# Mutations in a minibinder against a Caenorhabditis brenneri protein-disulfide reductase

A proline, the first in a Cys-Pro-Pro-Cys motif, marks the site where an 86-residue minibinder meets protein-disulfide reductase from Caenorhabditis brenneri. All structures and outcomes here come from computational prediction, and none is measured in an experiment.

Target sequence: MSELLNGVQLLNQDSQVVDGGEHLKGKVVGLYFSASWCPPCRAFTPKLVRFFNEIKKNHPEFEVVFVSRDREDGDLREYFLEHMGEWVAIQFGDPKIQELLAQYEVKTIPSMRIIKPNGDVVVADARTEIQEKGSDPEALWEEWLAFYE

Starting binder: GLVEELRNYLAENGFSDIEIKLYEKGGIAFIDVFIFSGSARRLAEVARRFFTERGFEDNRDAFPDPTILSFWDPRERKRYYVLVID

This is the structural model for those sequences.
Amino acid sequence: MSELLNGVQLLNQDSQVVDGGEHLKGKVVGLYFSASWCPPCRAFTPKLVRFFNEIKKNHPEFEVVFVSRDREDGDLREYFLEHMGEWVAIQFGDPKIQELLAQYEVKTIPSMRIIKPNGDVVVADARTEIQEKGSDPEALWEEWLAFYE
Amino acid sequence: GLVEELRNYLAENGFSDIEIKLYEKGGIAFIDVFIFSGSARRLAEVARRFFTERGFEDNRDAFPDPTILSFWDPRERKRYYVLVID
């Protein structure tokens, strides 16, 4: 159960808005900090999509929340809808975006954290792990779950 | 167009098991090159030759990852990012 995003409205791939607390209940959440203008982000996002799709086959509890550094709503929505997987995004302009950047001390993008429902970090550098180990997604998932309790 | 020329050039240099997509916004283009066999680093070096031979300016040190490429076309006044994705 993710408590971190209670009351935060999340955009899904059908352009609908869901409550973060309800949507993330029972999920293993990856916070994905990214932006459409960022070349390394654009190079990484397809790898995350492939990893996510493989993991979802046997682990439907995996969820990703896109935390955008885009400067306009249209850029956020286009990047999310055209380039990302079947996950959710914090809406443009929501103050939670800046709060999460500060809370997790995000200095660079792309960055990804795997978190517990209370916001505690299980995997601090999930971006690098997916980049380097994502070709064996089940093995990587098992590593992550070893620390998830 | 430029993408078809790049595809042919890459194929002539041994990289035919690829998919190329172009995304453009605001005077910037992203060329995503998905490689399914072979070396992404070597493909990136071939792509550098393709663009420099055609008069693009290569900002070779823009990114530490050698498979994320940055070129400036002075004729179009347009930046091209080429992303080799393995």

The binder lays a sheet across a mostly helical surface. There the target offers the nonpolar Pro39, Pro40, Ala43 and Pro46, alongside the charged Arg42, Lys47, Arg50, Asp75 and Glu78. Each round is compared with the best design so far.

Round 1. Introduced into the starting binder, R77E is predicted to be a neutral change for binding. Neither arginine nor glutamate makes a lasting target contact from this position on strand 4, which probably explains why reversing the charge matters little. The mutation is not kept.

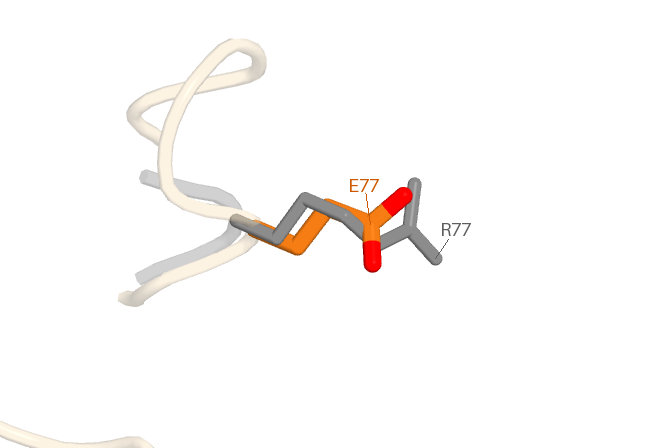
Close-up of R77E, with the old side chain gray and the new one orange; target residues are blue in these views, but none is near enough to appear here. These views use one predicted model apiece and draw its polar contacts as dashes; the discussion ignores those that don't recur across predictions.

Round 2. With F34Y, the modelled binder appears to bind the target less tightly. Phe34, on binder strand 2, rests against target Pro46. Tyrosine loses that contact, and binder Ile85 also parts from target Ala43 and Lys47. The added hydroxyl may be hard to accommodate against a nonpolar surface, and Phe34 stays.

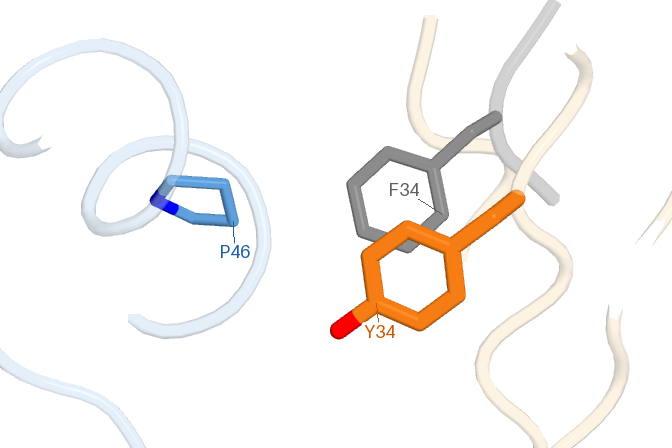
F34Y beside target Pro46.

Round 3. The predicted complex with the binder bearing Y81F is likely no different in strength from the starting one. Either ring lies against target Pro39 from strand 4, suggesting that the hydroxyl is dispensable. Binder Ile85 loses touch with target Lys47 at no evident cost. Tyr81 is retained.

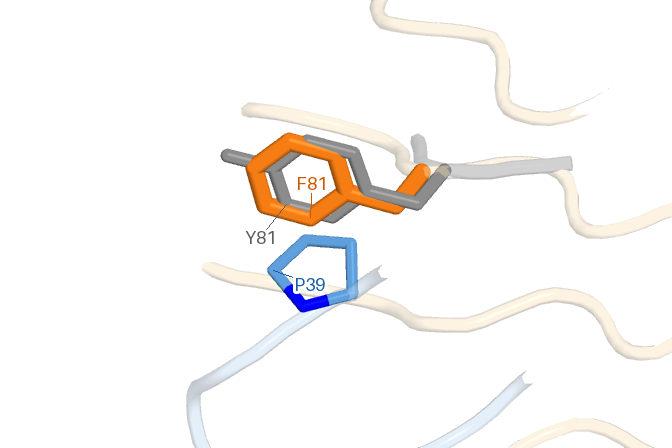
Y81F beside target Pro39.

Round 4. Provided Y81M is present, the binder's hold on the target is expected to loosen greatly. A flexible chain replaces the ring that meets target Pro39, and no reliable bound arrangement emerges. Since phenylalanine is tolerated, the proline seems to need a flat aromatic face, which methionine lacks.

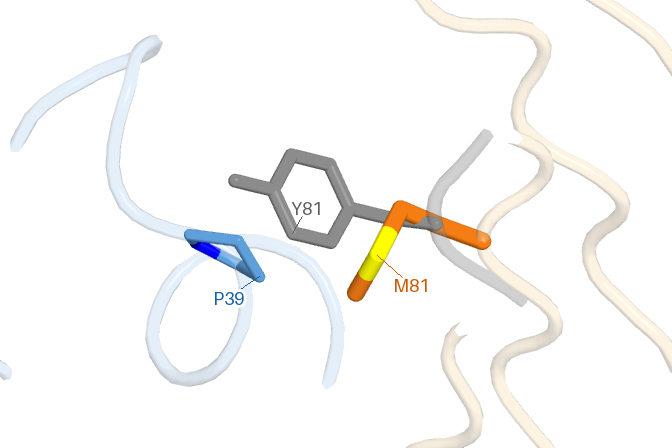
Y81M with target Pro39.

Round 5. Should the binder carry I85W, its predicted affinity for the target falls sharply. Binder Ile85, on strand 4, fits among target Ala43, Pro46 and Lys47. With tryptophan the binder cannot be placed with confidence, plausibly because the indole is too large for that space.

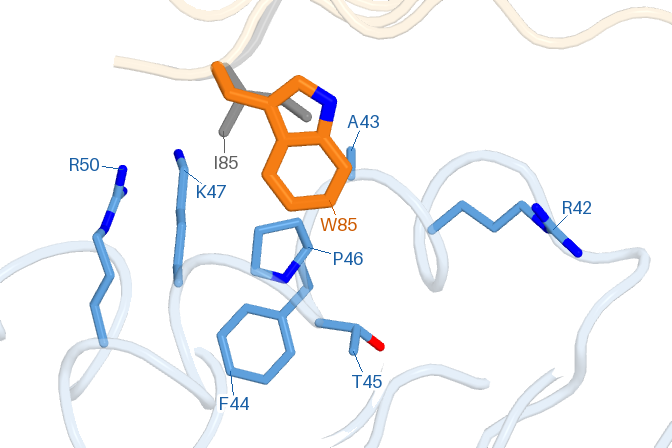
The I85W variant laid onto the earlier design's pose, with target residues including Ala43, Pro46 and Lys47.

Round 6. Introduced into this binder, F63D is a large setback for predicted binding. Phe63 reaches from a binder loop to cover target Pro39 and Pro40, whereas the aspartate variant has no dependable docking position. A small, charged side chain is probably a poor partner for these nonpolar rings.

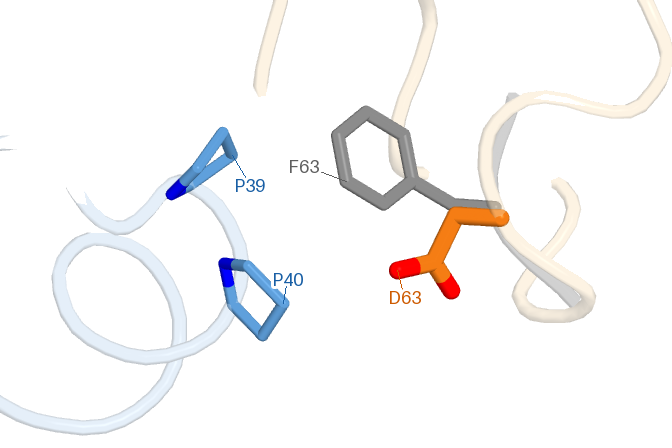
F63D with target Pro39 and Pro40.

Round 7. With Y81I, the binder is predicted to bind far less tightly. The aromatic partner of target Pro39 is removed, and the binder's placement becomes uncertain. Isoleucine, like methionine, is hydrophobic, so hydrophobicity alone appears insufficient here. The starting binder remains the best design so far.

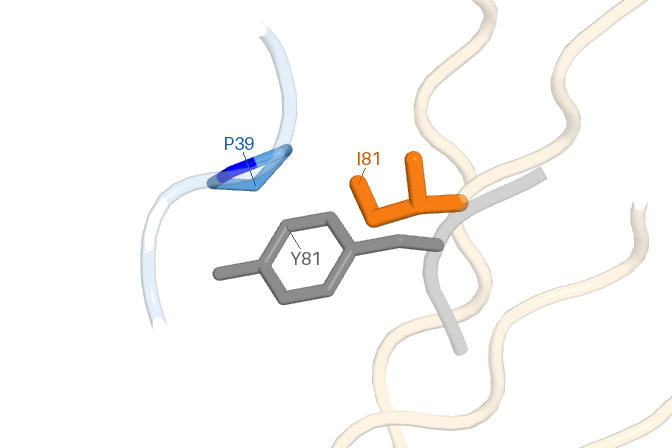
Y81I with target Pro39.

Round 8. The modelled complex with the binder bearing I28T is likely tighter than with the best design so far. Neither residue at this strand 2 position touches the target consistently, and binder Ile85 loses its contact with target Lys47. Threonine is smaller and more polar, but the contacts do not explain the gain. I28T is carried forward.

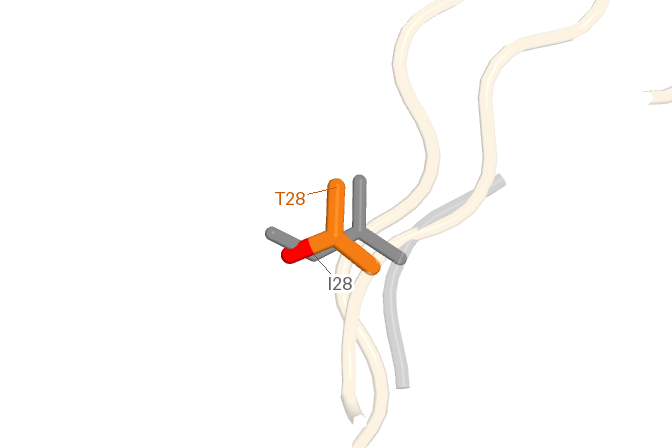
I28T, with no target residue near enough to be drawn.

Round 9. Provided D86R is present, the binder's computed hold on the target loosens. The binder's terminal Asp86 forms a salt bridge with target Lys47 and a backbone hydrogen bond to target Arg50. Arginine keeps the hydrogen bond but forfeits the bridge, and its positive charge probably suits this basic patch poorly.

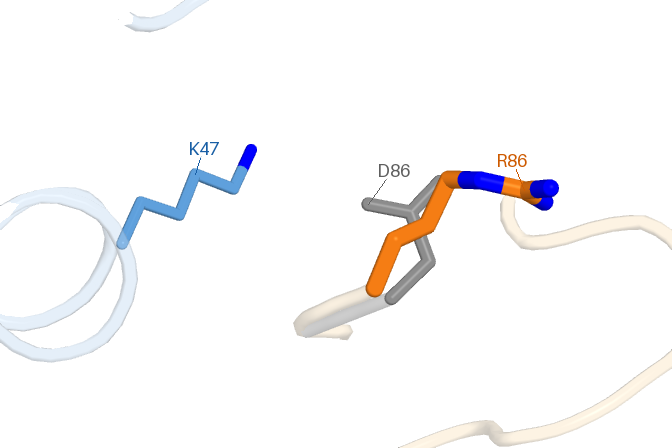
D86R beside target Lys47.

Round 10. Should the binder carry N59D, its affinity is expected to hold steady. This binder loop position has no persistent target contact as either amide or acid, so the new charge seems to have little to act on. The mutation is set aside.

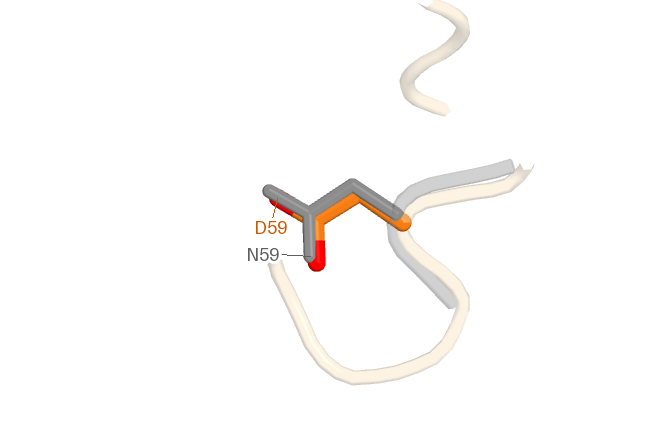
N59D, with no target residue close enough to show.

Round 11. Introduced into the I28T binder, F63V is a major setback for modelled binding. Valine gives up the contacts that phenylalanine makes with target Pro39 and Pro40, and binder Leu83 separates from target Ala43. Although nonpolar, valine is probably too short to reach the prolines from the loop.

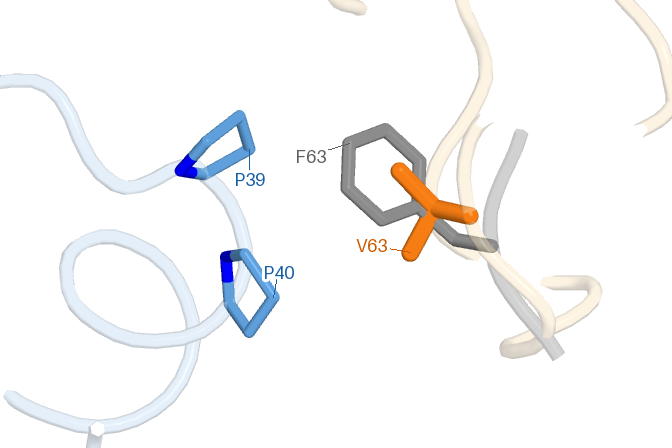
F63V with target Pro39 and Pro40.

Round 12. With K25Y, the binder appears in the prediction to bind less tightly. Lys25, on binder strand 1, forms a salt bridge with target Asp75, while tyrosine instead leans on target Glu78. At this acidic edge of the site, a complementary charge seems worth more than ring packing.

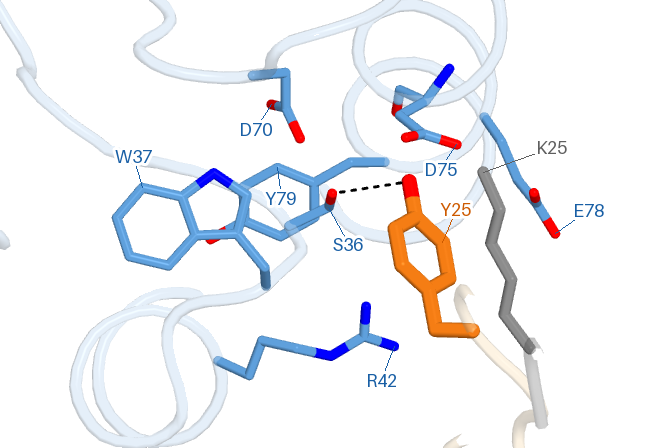
K25Y among target residues including Asp75 and Glu78.

Round 13. The computed complex with the binder bearing I85V is likely much looser than with the best design so far. In that design, binder Ile85 touches target Ala43 and Pro46, but valine reaches only Pro46. Taken with the tryptophan result, the cost of removing one methylene suggests a narrow tolerance for size.

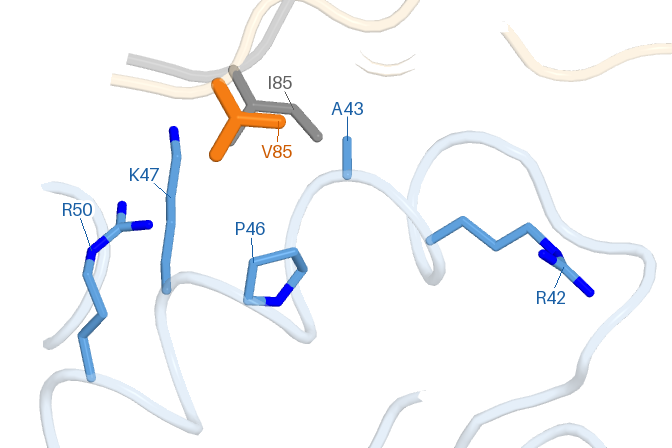
I85V among target residues including Ala43, Pro46 and Lys47.

Round 14. Provided F63Y is present, the binder's hold is predicted to loosen. Tyrosine covers target Pro39 and Pro40 just as phenylalanine does, so the contacts leave the decline unexplained. The hydroxyl may be costly to remove from water, though keeping the ring does less harm than substituting valine or aspartate.

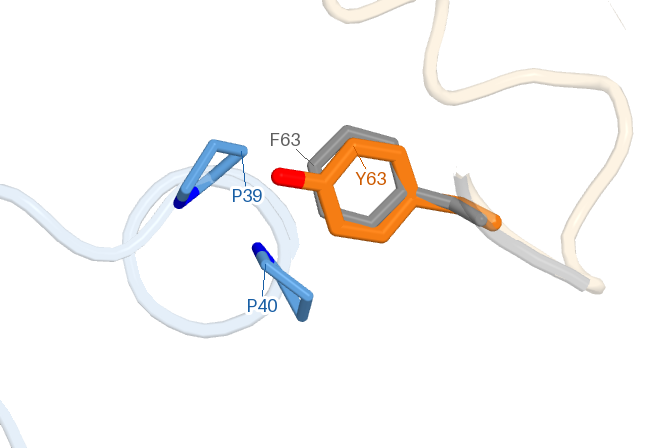
F63Y with target Pro39 and Pro40.

Round 15. Should the binder carry F30L, its computed affinity drops steeply. Phe30, on binder strand 2, sits against target Pro39 and Arg42, and the leucine variant yields no trustworthy bound structure. Leucine presumably lacks the broad, flat surface needed to span the proline and the arginine.

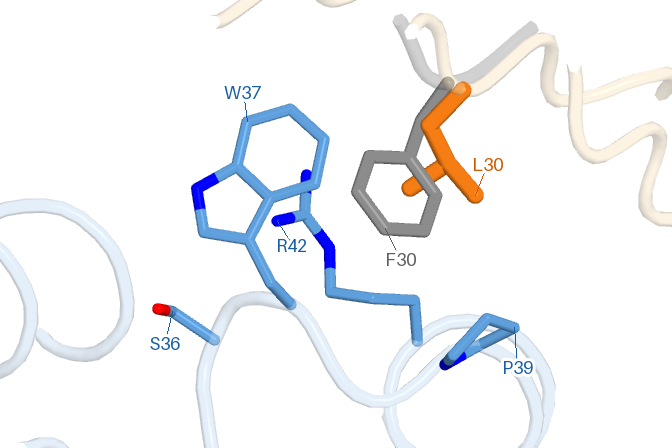
F30L with target Ser36, Trp37, Pro39 and Arg42.

Round 16. Introduced into this binder, D86N is a predicted setback for binding. Asparagine preserves the backbone hydrogen bond to target Arg50 but loses the salt bridge with target Lys47. Because its shape is close to that of aspartate, this result and D86R both point to the negative charge as the useful feature.

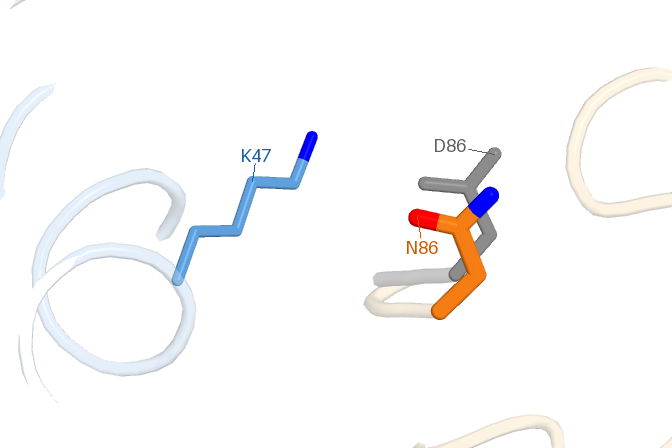
D86N beside target Lys47.

Round 17. With F30Y, the binder is expected to bind much less tightly. The ring still meets target Arg42 but no longer lies on target Pro39. The hydroxyl may force it to shift, which, together with the leucine result, implies a space closely matched to phenylalanine.

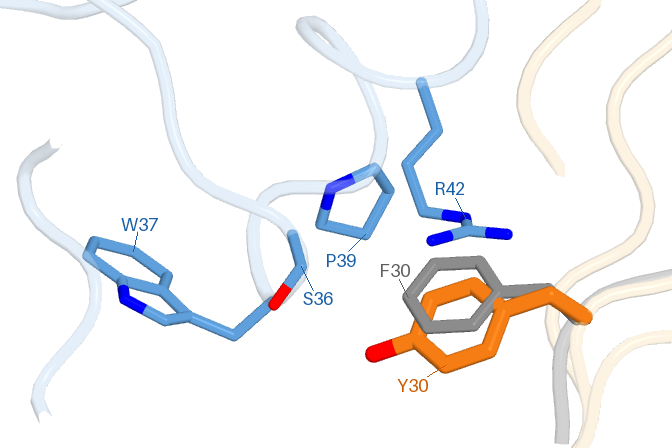
F30Y with target Ser36, Trp37, Pro39 and Arg42.

Round 18. The predicted complex with the binder bearing D32F is likely tighter than with the best design so far. Asp32, on binder strand 2, has no stable target contact, whereas phenylalanine settles against target Arg42. Binder Tyr23 also gains packing with that arginine and a hydrogen bond to target Glu78, and binder Ile85 regains target Lys47. The ring plausibly fills a gap between binder Phe30 and Phe34, offering a surface for arginine's long chain and flat end. D32F is carried forward with I28T.

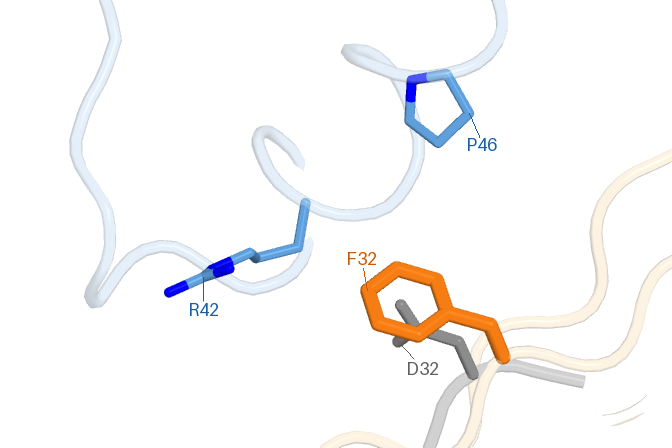
D32F with target Arg42 and Pro46.

Round 19. Provided I85W is added to this updated binder, its modelled hold on the target loosens greatly. Binder Ile85 now lies against target Pro46 and Lys47, and tryptophan again leaves the bound arrangement unresolved. The retained mutations apparently make no room for the larger side chain, and Ile85 stays.

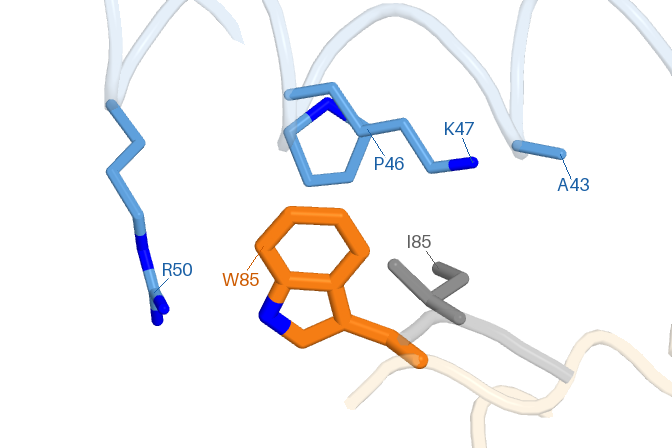
I85W with target Ala43, Pro46, Lys47 and Arg50.

The best design overall is I28T/D32F. It has a confidently modelled interface and is predicted to bind more tightly than the starting binder.

Final binder: GLVEELRNYLAENGFSDIEIKLYEKGGTAFIFVFIFSGSARRLAEVARRFFTERGFEDNRDAFPDPTILSFWDPRERKRYYVLVID

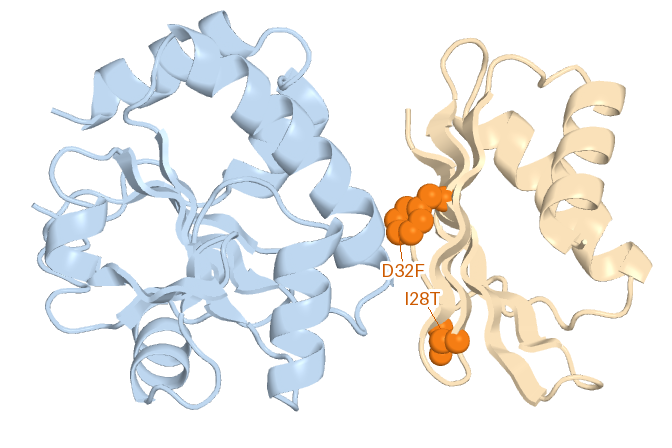
The whole final complex, with the target pale blue, the binder pale orange and the I28T/D32F side chains as orange spheres.

For this target, the predictions favor an aromatic surface over the prolines and Arg42. Binder Phe30 spans target Pro39 and Arg42, binder Phe63 covers target Pro39 and Pro40, and binder Phe34 meets target Pro46, each preferring phenylalanine to tyrosine. Binder Phe32 extends the packing on target Arg42, while binder position 81 accepts either ring against target Pro39. Binder position 85 favors the intermediate size of isoleucine. Binder Tyr23, Ile68 and Leu83 also line the interface, but their preferences are untested.

At the edges, the predictions favor opposite charges: binder Lys25 facing target Asp75 and Glu78, and binder Asp86 facing target Lys47. Threonine is preferred at binder position 28 for no clear structural reason. The binder changes to avoid are nonaromatic residues at 30, 63 or 81, added hydroxyls at 30, 34 or 63, a smaller or much larger side chain at 85, and loss of the charge at 25 or 86.